Q: The target is a CENP-V/GFA domain-containing protein from Penicillium: MPAGSCFCKNVRVEYDGEPIVTALCHCIDCRKLTGGLYSYNFLVNTADLRITGNPKAVPKSADSGNSIKNYFCPDCGTPLYGHKLTSSGEPDEATVLRAGILDDVDVIQQQIPGVELYTARRICWVKPFEEAIQSEGMLPAR

The starting nanobody is: QVQLQESGGGLVQAGGSLRLSCAASGSVSSNNFMGWYRQAPGKQREFVAISVSRYAIYAGSVKGRFTISRDNAKNTVYLQMNSLEPEDTAVYYCNVRKGRDRYWGQGTQVTVSA

Predicted structure:
Amino acid sequence: MPAGSCFCKNVRVEYDGEPIVTALCHCIDCRKLTGGLYSYNFLVNTADLRITGNPKAVPKSADSGNSIKNYFCPDCGTPLYGHKLTSSGEPDEATVLRAGILDDVDVIQQQIPGVELYTARRICWVKPFEEAIQSEGMLPAR
Amino acid sequence: QVQLQESGGGLVQAGGSLRLSCAASGSVSSNNFMGWYRQAPGKQREFVAISVSRYAIYAGSVKGRFTISRDNAKNTVYLQMNSLEPEDTAVYYCNVRKGRDRYWGQGTQVTVSA
Repeated sequence: MPAGSCFCKNVRVEYDGEPIVTALCHCIDCRKLTGGLYSYNFLVNTADLRITGNPKAVPKSADSGNSIKNYFCPDCGTPLYGHKLTSSGEPDEATVLRAGILDDVDVIQQQIPGVELYTARRICWVKPFEEAIQSEGMLPAR
Repeated sequence: QVQLQESGGGLVQAGGSLRLSCAASGSVSSNNFMGWYRQAPGKQREFVAISVSRYAIYAGSVKGRFTISRDNAKNTVYLQMNSLEPEDTAVYYCNVRKGRDRYWGQGTQVTVSA
């Protein structure tokens, strides 16, 4: 069961199984939320995710009108995960986990990026990951 | 191990439709990518569409015309191709991605005549 924590270890995350999607995301929000040039995310089923500790939620309204919550450690500020909210205010079935907080490097190395999102916003000197599907936007639902 | 069998290719006039199928044998889950690439003569293999869980991703050139669907109980992925153009002429390959492992079918020919 893959596991990780914030920098100070006060908040822990665990998830069962494999991620639905592994994604590099070049959107502006990912840069602001993480402080990096892009984020590396594991999309997991929310039901498979277990959180220990008291992460702080930071709400945001998306351009689509959806409500989003991003969760951080309130003590050390580490960005941990985020999800959309349904119209009834419940967490979406999928949660975006920041892959860099996972403790086992082999999990990260074996789960290479399947897709890159918002590729039009990729910083021009950052090379595409050739094995990843390139998408100009987010993952559309079927 | 995963083995893939494509079917449904053929000759069709421009504006027509075809439906490709790809049945996978072996262990494939809804969290594995299943989809389609294509290769026209003299060109590199290019991405067409891929399905994972409830999500689908399409190449820009086929978005709106092609629809990918998946039957997880049968381990089968489908590509409905509408409004076909001569530029869609290619060998279409089924692909499954399990982590770092890539599995390919033998391909099915699609030819779109003017």

A: Every structure and binding outcome here is predicted from a model of the interface, not measured.

Q: Numbering sequentially along each chain, start with S51D in the binder's CDR2. Is it a predicted gain, loss, or wash?

A: A wash. Serine's hydrogen bond to target R142 becomes a salt bridge, but binder A56 loses its backbone hydrogen bond with target P140, and the effects may cancel. The starting design remains the reference, the best so far, on which each new design is built.

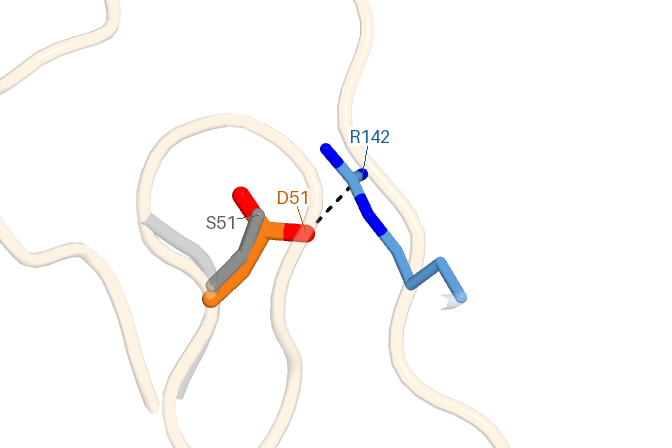
S51D beside target R142, with the old side chain gray, the new one orange and target residues blue. Here and below, any dashes link polar atoms that lie close in one sampled model; the discussion ignores those that don't recur across predictions.

Q: Does the CDR2 combination V52L, R54E and A56I retain, exceed, or fall short of the reference's predicted binding?

A: It falls short, and no reliable pose emerges. In the reference, V52 rests against target I20 and V21, R54 forms salt bridges with target D92 and E93, and A56 meets target P140 and R142. Glutamate could repel that acidic pair, though the substitutions aren't separated here.

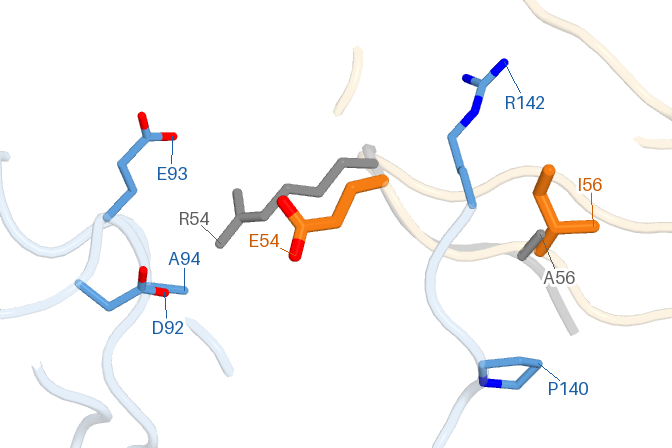
R54E and A56I with target D92, E93, P140 and R142.

Q: Pick the word for modelled binding with G99K in CDR3: stronger or weaker?

A: Neither; about equal. Glycine makes no lasting contact, while lysine reaches target E18. A salt bridge may only repay the cost of taking its charges out of water. The reference stands.

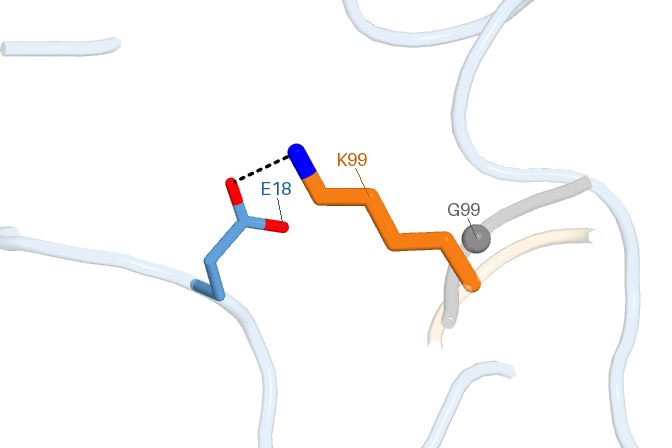
G99K with target E18.

Q: A quick check on S53W in CDR2: predicted gain, loss, or wash?

A: A gain, making this the new reference. Tryptophan keeps serine's backbone hydrogen bond to target R142 and adds packing against target I20, L43, E93 and A94. Covering this largely nonpolar patch with a broad ring probably outweighs binder I57 losing touch with target V115.

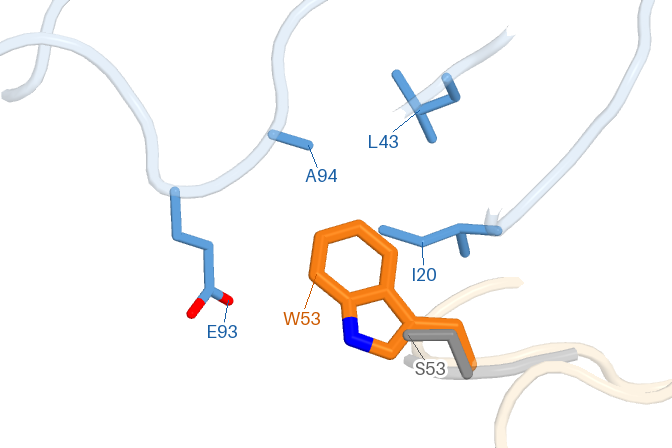
S53W with target I20, L43, E93 and A94.

Q: Is S51E expected to retain, exceed, or fall short of that new reference's binding?

A: It retains it and isn't adopted. S51 has no steady contact in this reference, whereas glutamate lies against target R142 and forms a salt bridge. Meanwhile, binder F33 loses contact with target I133. Again, an acid here brings no net benefit.

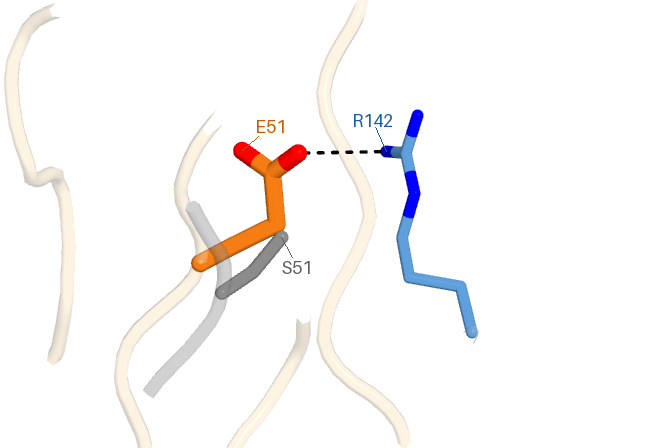
S51E with target R142.

Q: With I50T and V52I in CDR2, plus G99K, is predicted binding stronger or weaker?

A: Stronger, and all three enter the reference. Binder positions 50 and 52 still touch target I133 and V21, respectively. K99 gains a salt bridge to target E18, and binder R100 gains one to target E131. This design alone can't assign the credit.

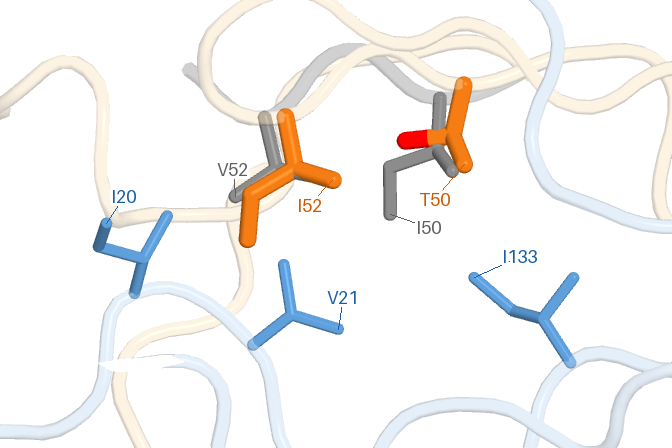
V52I and I50T with target I20, V21 and I133.

Q: Take S51T and W53P with R100H in CDR3. Is that a computed gain, loss, or wash?

A: A large loss, with no dependable pose to inspect. In the reference, S51 only grazes target R142, W53 covers the nonpolar patch, and R100 contacts target I112 and E131. Proline removes the aromatic ring and constrains the backbone, while histidine is mostly uncharged, so several causes are plausible.

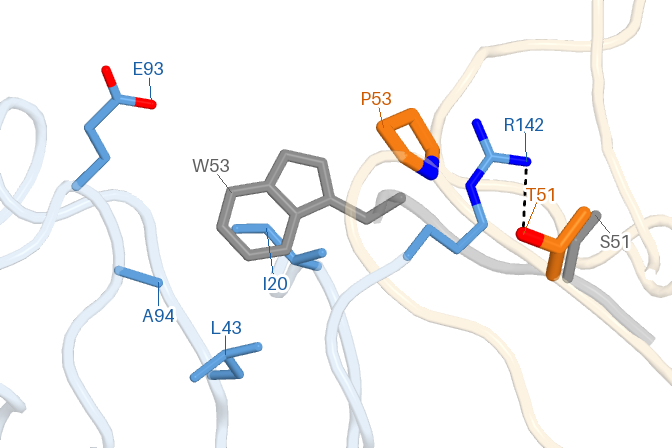
W53P and S51T with target I20, L43, E93, A94 and R142.

Q: Does the reversal T50I retain, exceed, or fall short of the reference's modelled binding?

A: It falls short, so threonine stays. Both side chains rest on target I133. Elsewhere, binder S51 gains a hydrogen bond to target R142, and binder R100 loses its salt bridge to target E131. The advantage of the smaller, more polar threonine may therefore be indirect.

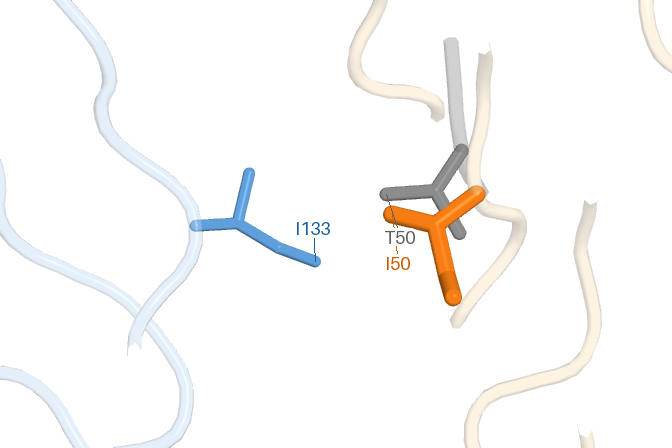
T50I with target I133.

Q: Which word fits predicted binding with W53R: stronger or weaker?

A: Weaker, by a lot. Arginine touches target I20 and hydrogen bonds to target N45, but gives up tryptophan's contacts with L43, E93, A94 and R142. Binder N31, F33 and R100 also lose their respective contacts with target I20, G114 and E131. A flexible, charged chain seems a poor match for this patch.

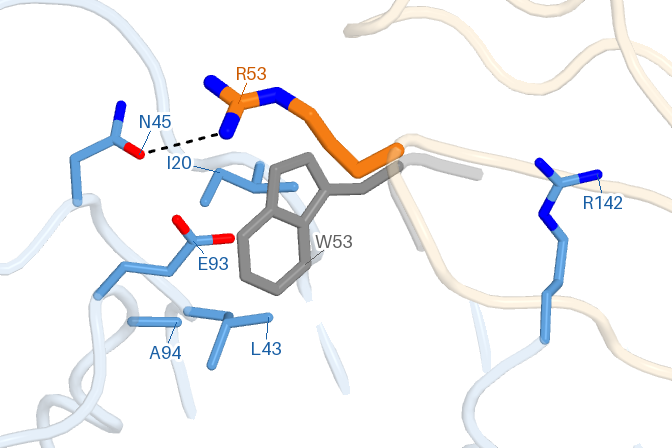
W53R with target I20, L43, N45, E93, A94 and R142.

Q: What about F33P in CDR1 with T50I and W53S: predicted gain, loss, or wash?

A: A large loss, and the pose shifts. Proline lacks F33's packing against target G114 and I133, I50 only brushes I133, and S53 keeps just a faint touch on target I20 and R142. Binder N31, R97 and R100 lose contacts too. Removing both aromatic side chains may unseat the binder, but their shares are unclear.

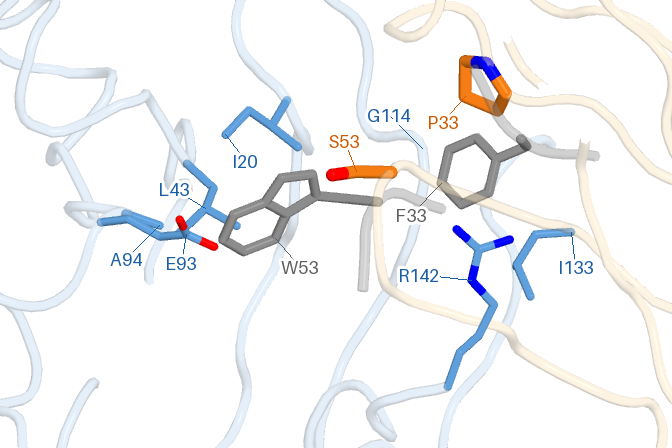
W53S and F33P with target I20, L43, G114, I133 and R142.

Q: Does R100F retain, exceed, or fall short of the reference's computed binding?

A: It retains it, and the reference keeps arginine. Phenylalanine preserves the packing against target I112 but drops the salt bridge to target E131. That suggests the bridge is dispensable when a nonpolar ring occupies this position.

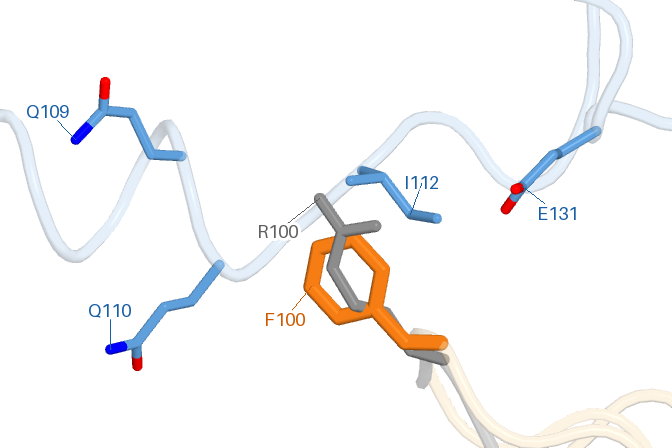
R100F with target Q109, Q110, I112 and E131.

Q: For S51A and I52Y with R97S in CDR3, is binding expected to be stronger or weaker?

A: Far weaker. Binder position 51 still skims target R142, and 52 still meets target V21. S97 loses arginine's hydrogen bonds to the target backbone at P113, G114 and E131. That is the most visible change, but it needn't be the cause, since tyrosine's bulk could also matter.

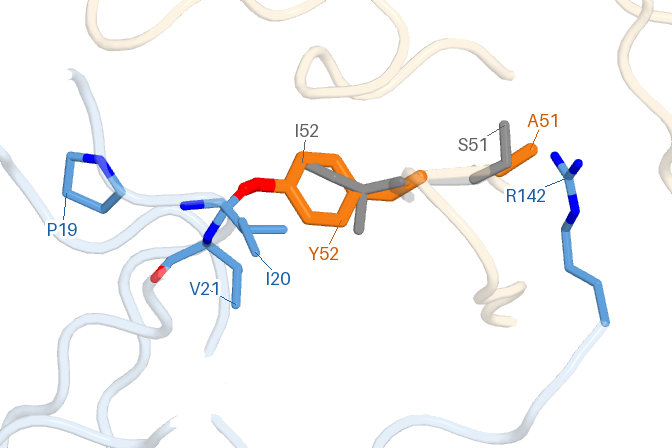
I52Y and S51A with target P19, I20, V21 and R142.

Q: A quick check on R54S in CDR2: modelled gain, loss, or wash?

A: A loss. Serine preserves the backbone-to-backbone hydrogen bond with target R142, but the salt bridges to target D92 and E93 disappear. This acidic loop appears to favor a long, positively charged partner, and R54 stays.

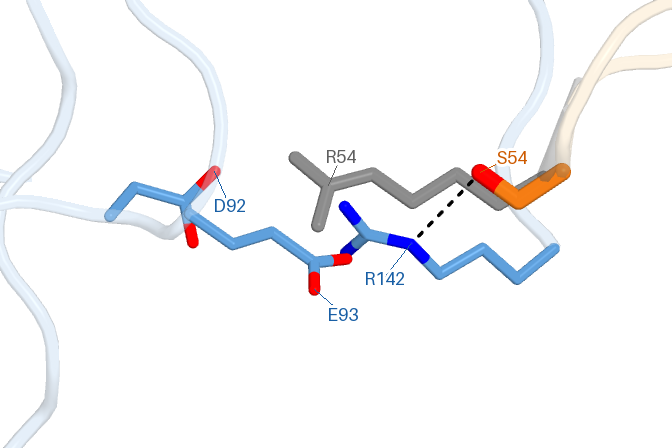
R54S with target D92, E93 and R142.

Q: Does W53S alone retain, exceed, or fall short of the reference's predicted binding?

A: It falls short. The backbone hydrogen bond to target R142 survives, while packing against target I20, L43, E93 and A94 vanishes. This points to the ring as the source of tryptophan's advantage. Serine costs less than arginine does, perhaps because it brings no charge to the patch.

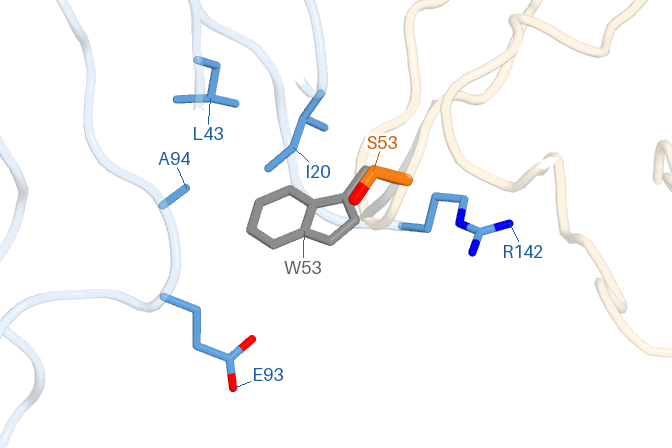
W53S with target I20, L43, E93, A94 and R142.

Q: Pick the word for computed binding with A56V in CDR2: stronger or weaker?

A: Neither; about equal, so alanine stays. Both residues form a backbone hydrogen bond with target P140 and lean on target R142. Valine's extra methyl groups find no new partner.

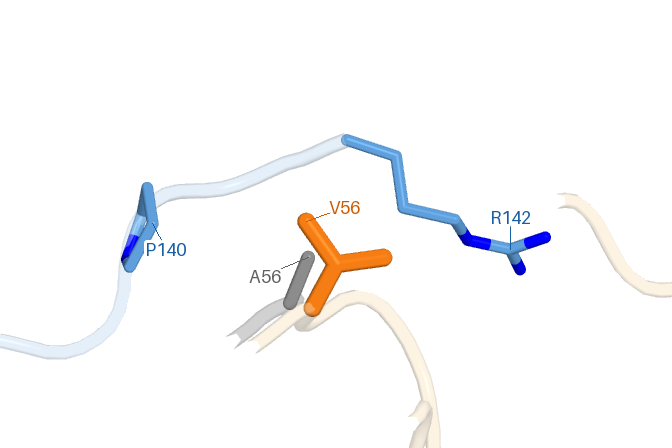
A56V with target P140 and R142.

Q: And R97N: predicted gain, loss, or wash?

A: A gain, and it joins the reference. Arginine's hydrogen bonds to the backbone of target P113, G114 and E131 give way to a glancing contact with target I133. The contacts don't explain the improvement. Possibly, confining a long, charged side chain here costs more than its bonds return.

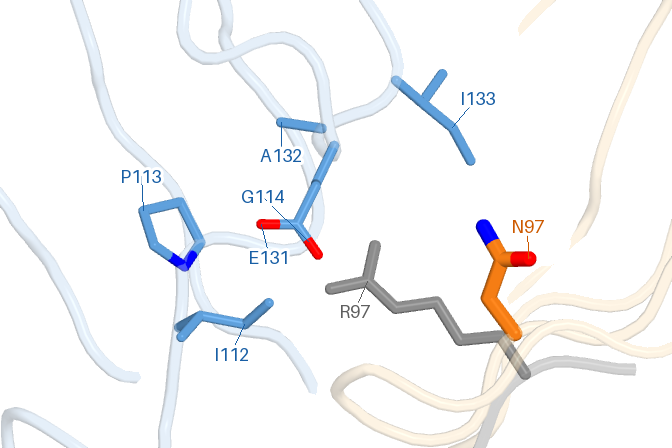
R97N with target P113, G114, E131 and I133.

Q: Is T50R expected to retain, exceed, or fall short of this reference's binding?

A: It falls short. Arginine trades packing against target I133 for a hydrogen bond to the backbone of target E131, and the binder shifts. Binder S30 and N31 find new contacts along target I20 to T22, but binder N31, F33 and F47 no longer rest against target I20, V115 and I133, respectively. Arginine may be too long to fit without moving its neighbors.

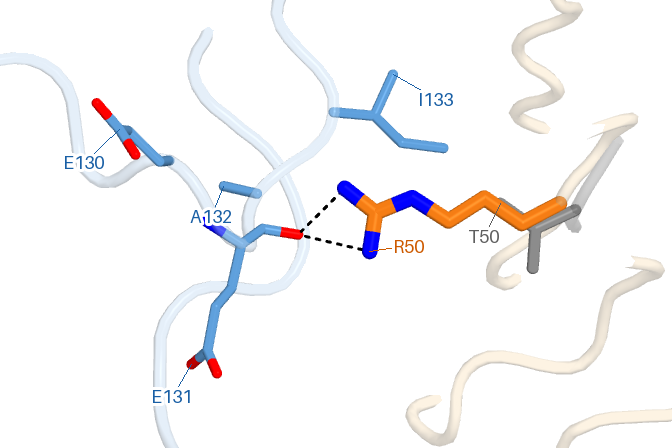
T50R with target E130, E131, A132 and I133, with the old binder laid onto the new pose.

Q: With R102Y in CDR3, is modelled binding stronger or weaker?

A: Weaker. Arginine hydrogen bonds to the backbone of target E131, a residue tyrosine hardly reaches, and binder F33 loses contact with target V115. The rigid ring probably can't place a hydrogen bond donor where the flexible arginine does.

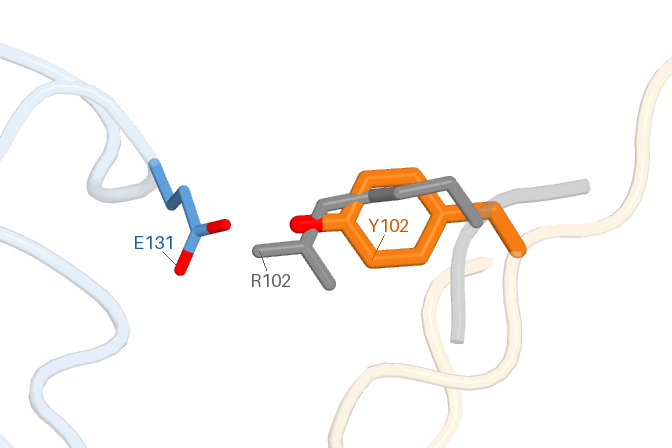
R102Y with target E131.

Q: Which design is best overall?

A: The one carrying I50T, V52I, S53W, R97N and G99K. Its predicted binding is far better than the starting design's, with moderate confidence in the modelled interface. Its sequence is: QVQLQESGGGLVQAGGSLRLSCAASGSVSSNNFMGWYRQAPGKQREFVATSIWRYAIYAGSVKGRFTISRDNAKNTVYLQMNSLEPEDTAVYYCNVNKKRDRYWGQGTQVTVSA

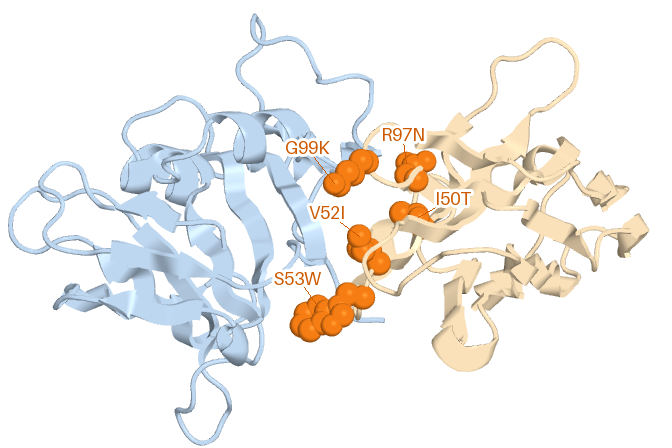
The whole final complex, with the target pale blue, the binder pale orange and side chains that differ from the start as orange spheres.

Q: What does this target want from a binder?

A: The predictions favor an interface centered on CDR2, with tryptophan at 53 over target I20, L43 and A94, and arginine at 54 facing target D92 and E93. Backbone hydrogen bonds tie this loop to target P140 and R142. Against target I133, the predictions favor a small threonine at 50 alongside the binder's aromatic F33 and F47, though neither ring is tested alone.

In CDR3, they favor asparagine over arginine at 97, and arginine at 102 to reach the backbone of target E131. Binder position 100 accepts arginine or phenylalanine against target I112, and 56 in CDR2 accepts alanine or valine.

They disfavor serine or arginine at 53, serine at 54, larger side chains at 50 and tyrosine at 102. Both combinations that introduce proline also fare badly. Extra salt bridges from 51 or 99 bring no predicted benefit on their own, so a new contact isn't enough to make a better design.